The target is catechol 2,3-dioxygenase from Flavobacteriaceae.

Target sequence: MQYSYSLICTLLFTCFCSAQTNYDFKKDHDALLVHDLEISANFYQDVLGLKEVSSKAIPSGKRWFELGNGVQLHLSESKEEVPKSKSIHMAITTQKIDAFVDFLKSKDIYFENWAGKAKTVRVRADGVKQFYIRDPDGYWIEVNNAKM

Starting minibinder: QPDEDNRPSAAALKEMFKELMSQSDYLTPEQRETLEYLKKKFAAGGMSKDEIYMRLQRLFYAMQINKRKAAQ

Computed backbone of the complex, before any changes:
Amino acid sequence: MQYSYSLICTLLFTCFCSAQTNYDFKKDHDALLVHDLEISANFYQDVLGLKEVSSKAIPSGKRWFELGNGVQLHLSESKEEVPKSKSIHMAITTQKIDAFVDFLKSKDIYFENWAGKAKTVRVRADGVKQFYIRDPDGYWIEVNNAKM
Amino acid sequence: QPDEDNRPSAAALKEMFKELMSQSDYLTPEQRETLEYLKKKFAAGGMSKDEIYMRLQRLFYAMQINKRKAAQ
Repeated sequence: MQYSYSLICTLLFTCFCSAQTNYDFKKDHDALLVHDLEISANFYQDVLGLKEVSSKAIPSGKRWFELGNGVQLHLSESKEEVPKSKSIHMAITTQKIDAFVDFLKSKDIYFENWAGKAKTVRVRADGVKQFYIRDPDGYWIEVNNAKM
Repeated sequence: QPDEDNRPSAAALKEMFKELMSQSDYLTPEQRETLEYLKKKFAAGGMSKDEIYMRLQRLFYAMQINKRKAAQ
């Protein structure tokens, strides 16, 4: 960007270079395309225990869930195939992580560590436990016990 | 270290097949056909273990929905 160096342009340049405004952004939601809305909603309700949002504002073909702290997960039914990568995942936290691992084992639901080792929970250098699961469409989800 | 060695193992997939087959009365005819198709692909090696896993997981959750509806 080229700036004029006159006194007027210097004052405008100084104002332009002032400290960045803090817009106080907060996360509002994530959105996923899913092949079968009932199957996916079942997973998020019955496996992850998320509460479904009830509102007449929710369009047909969509179901919304609470992720905590005002954050939502929005599911939209679509036949579109979305490529999946483990490096592209949502992360959720719980202080009940050991109970959740026991639940997954009791239901024969597969989980792994980052390296892909089956039924393995990683303990990070900071003491946080983490592992990965996939939803019915193959979206990767990190589950950890980091304190918020 | 090859990442395939740490993916869903053949043993893990066999257990998923066993679980679905043991409860196949809760699958629709179309879902049973999909299960048989995946079993053939698993035996033949024509589909990656990761893809087989994702499709079996989808059948598993469909089965859980059908079981809940039958219990109501």

All structures and binding outcomes here were predicted by computer, and none was measured.

The first candidate changed the binder's glutamine 57 to leucine and arginine 58 to glutamine, both in helix 3. The starting design had no reliable pose, so neither old residue had known contacts. Predicted affinity increased greatly, and this became the parent, the design on which further changes were made. Leu57 packed against the target's Arg134 and Pro136, while Gln58 lay against Pro136 and hydrogen-bonded to its backbone. Nonpolar packing beside a hydrogen bond plausibly anchored the helix, though neither change was tested alone.

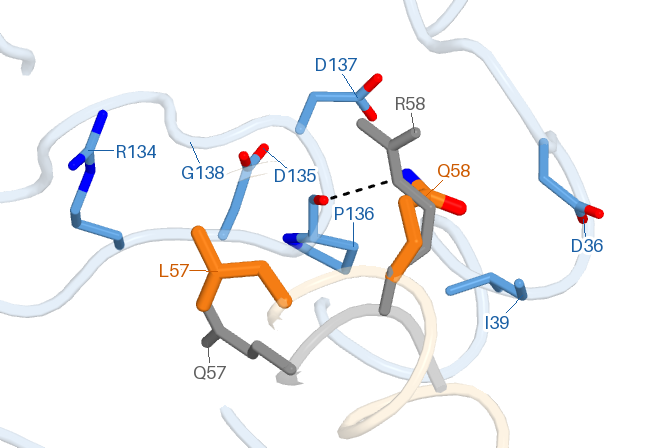
Glutamine 57 to leucine and arginine 58 to glutamine near target Arg134 and Pro136, with old side chains gray, new ones orange and target residues blue. These views use one predicted model apiece and draw its polar contacts as dashes; the discussion ignores those that don't recur across predictions.

The next candidate changed phenylalanine 60 to alanine and tyrosine 61 to tryptophan. Phe60 had packed on target Asp108 and Ile109, and Tyr61 on target Phe43 and Pro136. This binder was predicted to be far weaker than the parent, with no dependable pose. Alanine may have left a gap, or tryptophan may have crowded a largely nonpolar patch.

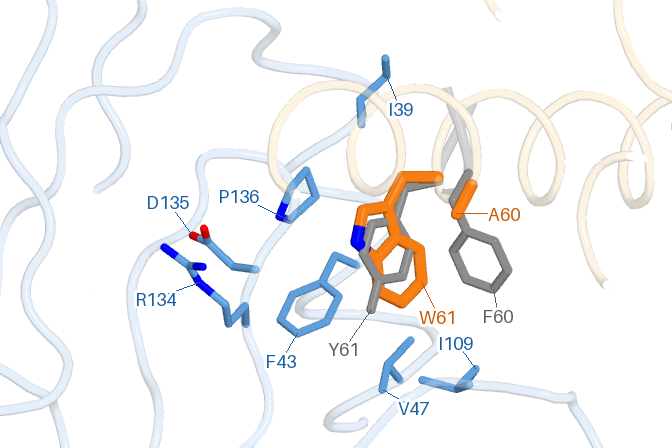
Phenylalanine 60 to alanine and tyrosine 61 to tryptophan near target Phe43, Ile109 and Pro136.

Leucine 57 to alanine came with phenylalanine 60 to tyrosine. Leu57 had covered target Arg134 and Pro136, and Phe60 target Asp108 and Ile109. Computed binding was much weaker, and the binder could not be placed reliably. Shortening Leu57 probably removed packing, and the tyrosine hydroxyl may have lacked a partner.

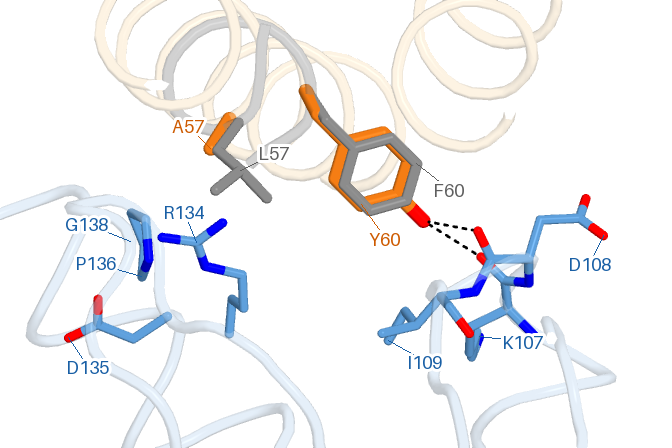
Leucine 57 to alanine and phenylalanine 60 to tyrosine near target Ile109, Arg134 and Pro136.

Tyrosine 53 to histidine, tyrosine 61 to phenylalanine and arginine 68 to lysine were tried together in helix 3. On the target, Tyr53 had touched Arg134, Tyr61 had touched Phe43 and Pro136, and Arg68 had bonded to Asn42 and Asp46. The set helped predicted binding and was carried forward. His53 packed on target Tyr110 and Arg134 and hydrogen-bonded to the latter, Phe61 kept the old packing, and Lys68 kept only the Asp46 salt bridge. Elsewhere, Met54 reached target Lys84 and Gln58 lost its hydrogen bond. The histidine's bond or the less polar ring at 61 could explain the gain.

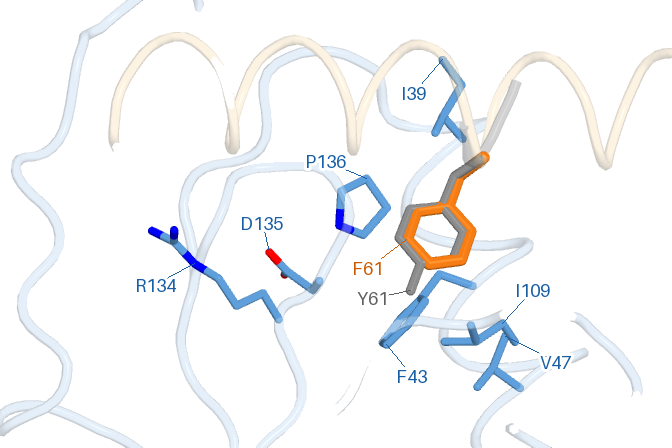
Tyrosine 61 to phenylalanine near target Ile39, Phe43 and Pro136.

Lysine 68 to arginine and lysine 69 to proline altered residues that formed salt bridges with target Asp46 and Glu38, respectively. Predicted affinity fell sharply, and no clear pose remained. Arginine had already been accommodated at 68, so suspicion fell on proline, which removes a charge and disrupts helical hydrogen bonding.

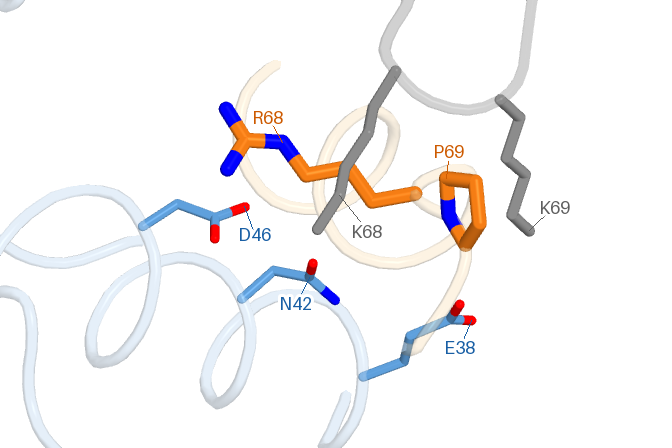
Lysine 68 to arginine and lysine 69 to proline, laid onto the parent's pose near target Glu38, Asn42 and Asp46.

Another candidate combined proline 2 to phenylalanine, histidine 53 to leucine and leucine 57 to lysine. Pro2, in the opening loop, had no steady contact; His53 touched target Tyr110 and Arg134, and Leu57 target Arg134 and Pro136. The modelled binder was far weaker than the parent and lacked a trustworthy pose. Leucine could not keep the histidine's hydrogen bond, and lysine would bring like charge near Arg134. Either could have contributed.

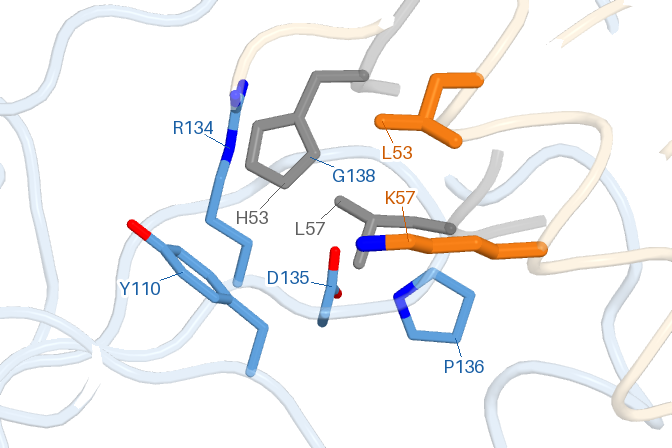
Histidine 53 to leucine and leucine 57 to lysine near target Tyr110, Arg134 and Pro136.

Phenylalanine 61 to valine was paired with lysine 68 to glutamate. Phe61 had rested on target Phe43 and Pro136, and Lys68 had paired with target Asp46. The calculation gave much weaker binding and no settled pose. Valine was probably too small to replace the ring, and glutamate would be expected to repel Asp46.

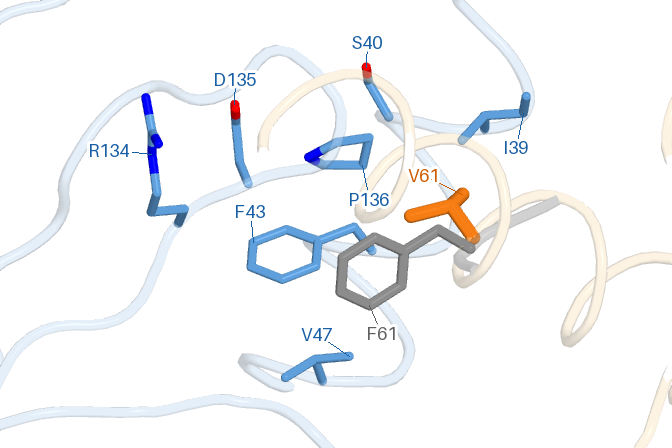
Phenylalanine 61 to valine, laid onto the parent's pose near target Phe43 and Pro136.

Arginine 7 to proline was a single change in the opening loop. Arg7 had hydrogen-bonded to the backbone of target Trp114 and Ala115 and packed on Ala115 and Gly116, despite the like charge of target Lys86 nearby. The change badly hurt predicted binding and left the pose uncertain. Lost hydrogen bonds or a stiffened loop may have outweighed any relief of repulsion.

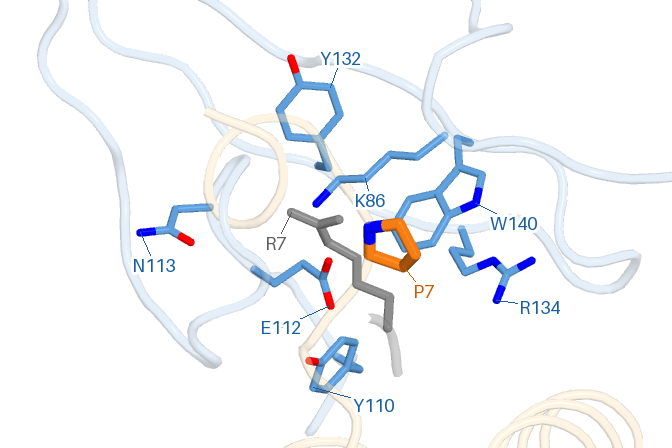
Arginine 7 to proline, laid onto the parent's pose near target Lys86, Glu112 and Asn113.

Proline 2 to isoleucine accompanied isoleucine 65 to valine. Pro2 had no regular partner, while Ile65, in helix 3, packed on target Glu38, Ile39 and Asn42. Predicted affinity was roughly maintained, and the parent stayed. Ile2 was likewise unengaged, Val65 kept the same neighbors, and Phe61 added target Asp135. Position 65 apparently tolerated a smaller aliphatic side chain.

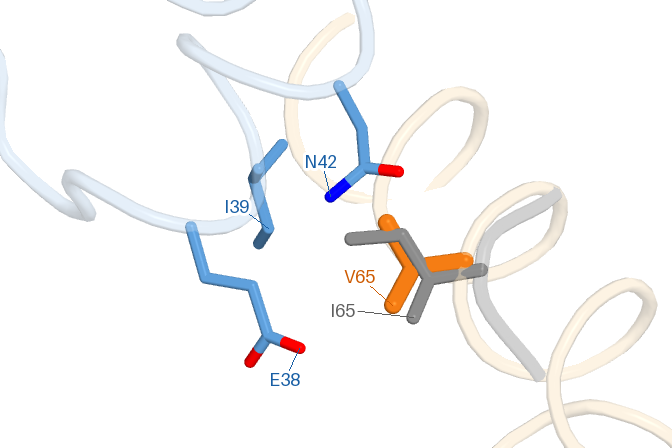
Isoleucine 65 to valine near target Glu38, Ile39 and Asn42.

Methionine 54 to valine replaced a helix 3 residue that lay against target Lys84 and Gly138. This binder was predicted to be stronger and became the parent. Val54 packed on target Asp137 and Gly138. A compact side chain may have fitted this turn better than flexible methionine.

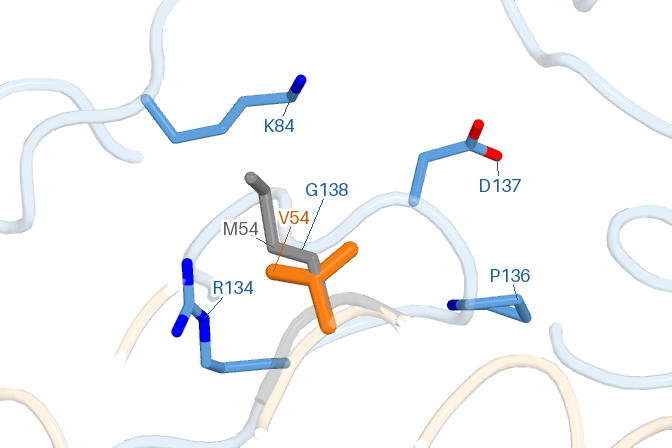
Methionine 54 to valine near target Lys84, Asp137 and Gly138.

Glutamate 19 to alanine, in helix 1, came with aspartate 50 to glutamate, in helix 3. Glu19 had pressed against the like-charged target Asp108, and Asp50 had formed a salt bridge with target Arg134. Computed binding was tighter, and both changes were kept. Ala19 only grazed Asp108, and Glu50 retained the bridge. Leu57 and Gln58 regained contacts with target Pro136, including the backbone hydrogen bond, while Val54 left target Gly138. Relief of repulsion was a likely contributor, perhaps with glutamate's longer reach.

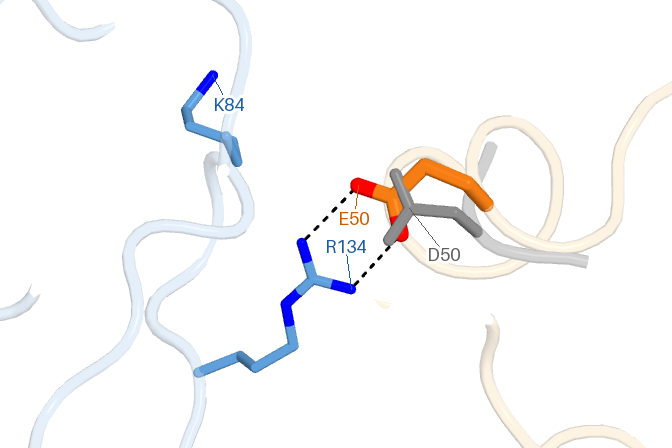
Aspartate 50 to glutamate near target Lys84 and Arg134.

Tyrosine 37 to alanine altered a helix 2 residue with no steady target contact. It greatly harmed predicted binding, and no reliable pose was found. The contacts did not explain this; an effect on the binder's own fold was possible.

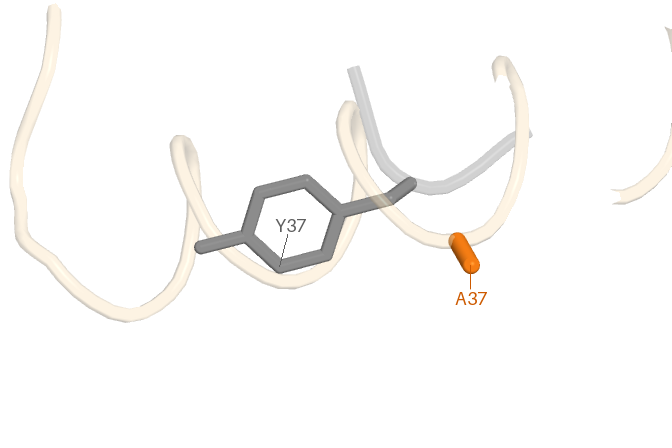
Tyrosine 37 to alanine, laid onto the parent's pose, with no target residue close enough to draw.

Arginine 7 to proline was then combined with glutamine 64 to arginine. In this parent Arg7 had no steady contact, and Gln64, in helix 3, only brushed target Lys107. Predicted affinity dropped steeply, with no convincing pose. Proline had done the same alone, making it the likelier cause, perhaps through loop shape rather than lost bonds.

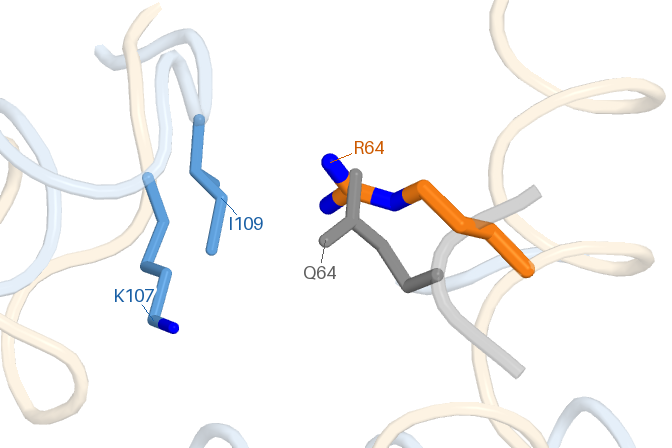
Glutamine 64 to arginine, laid onto the parent's pose near target Lys107 and Ile109.

Alanine 12 to glycine, in helix 1, was paired with glutamate 50 to aspartate. Ala12 had packed on target Tyr110, and Glu50 had bridged to target Arg134. The modelled binder was weaker than the parent. Gly12 made only glancing contact with target Tyr110 and Ala118, while Asp50 kept the bridge. Met16 gained target Tyr110, and Ala62 lost target Ile39. Glycine may have loosened the helix, though the shorter acid could also have mattered.

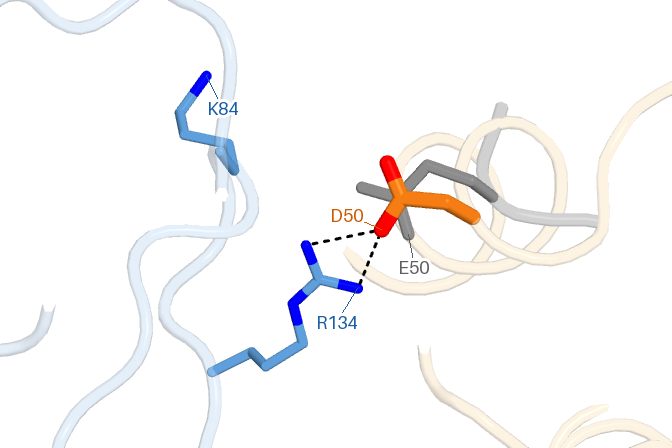
Glutamate 50 to aspartate near target Lys84 and Arg134.

Glutamine 1 to asparagine, glutamine 58 to arginine and glutamine 64 to arginine were made together. Gln1 had no steady partner, Gln58 bonded to the backbone of target Pro136, and Gln64 skimmed target Lys107. Computed binding was essentially unaltered, and the parent stayed. Asn1 remained free, Arg58 hydrogen-bonded to target His35 and formed a salt bridge with Asp137, and Arg64 lightly touched target residues including Asp46 and Ile109. Phe61 added target Asp135. The new contacts may simply have offset those lost at Pro136.

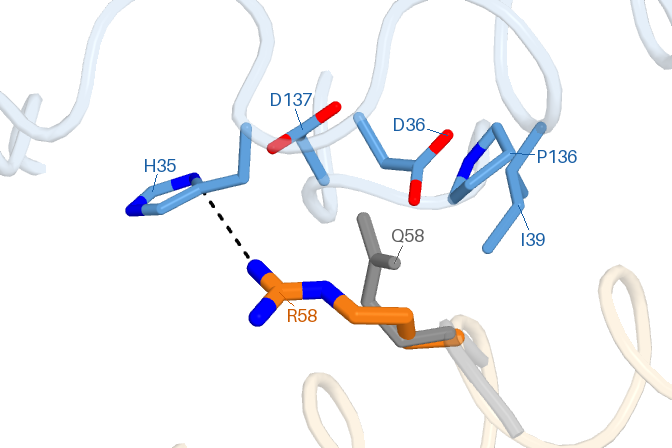
Glutamine 58 to arginine near target His35, Pro136 and Asp137.

A further candidate combined tyrosine 37 to alanine, glutamine 58 to arginine, glutamine 64 to arginine and isoleucine 65 to leucine. Tyr37 had no steady contact; on the target, Gln58 held Pro136, Gln64 brushed Lys107, and Ile65 touched Glu38, Ile39 and Asn42. The combination helped predicted binding and was kept. Arg58 packed on and hydrogen-bonded to target His35. Arg64 packed on target Ile109 and formed a salt bridge with Asp46, which Lys68 gave up. Leu65 kept the old neighbors, and Ala37 stayed unengaged. Val54 regained target Gly138 and Phe61 gained Asp135, while Leu57 left Pro136. The arginines had brought no gain in the previous combination, so leucine, which favors helices, may have helped seat them. Why Ala37 was now tolerated was unclear.

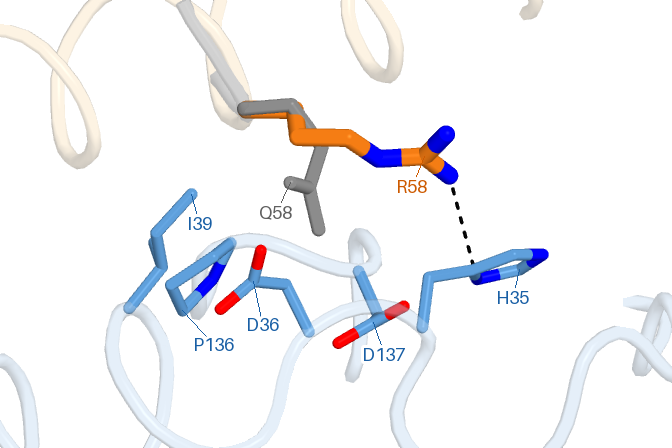
Glutamine 58 to arginine near target His35, Ile39 and Asp137.

That candidate was the best overall, with a confident modelled interface and far stronger predicted binding than the start.

Final sequence: QPDEDNRPSAAALKEMFKALMSQSDYLTPEQRETLEALKKKFAAGGMSKEEIHVRLLRLFFAMRLNKKKAAQ

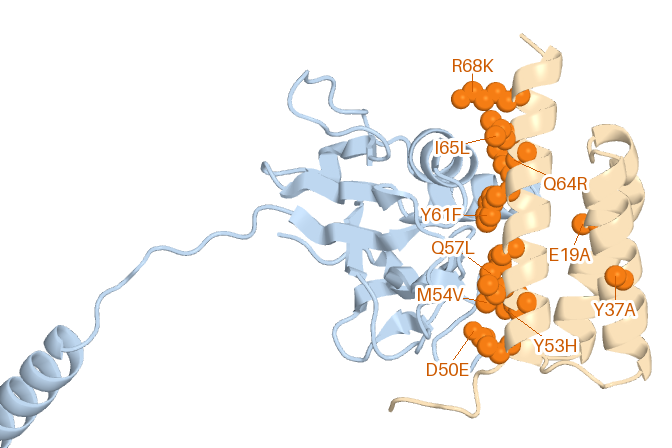
The final complex, with the target pale blue, the binder pale orange and side chains that differ from the start as orange spheres.

The predictions favored an interface carried by helix 3, with a nonpolar center: Phe61 on target Phe43, Ile109 and Pro136, Phe60 on target Asp108 and Ile109, and an aliphatic residue at 65 on target Ile39. Compact Val54 suited target Gly138. Around target Arg134, they favored an acid at 50, a hydrogen-bonding histidine at 53 and leucine at 57. Basic residues suited the other end, with Arg64 at target Asp46, Lys68 at Asn42 and Lys69 at Glu38. Position 58 accepted glutamine or arginine, and the binder's Glu15 paired with target Lys119.

The predictions disfavored proline at 7 and, on evidence from combined changes, like charges facing target Asp46, Asp108 or Arg134, small residues at 57, 60 or 61, enlarged rings at 60 or 61, and glycine or proline within helices. Even position 37, away from the target, tolerated alanine only alongside other changes.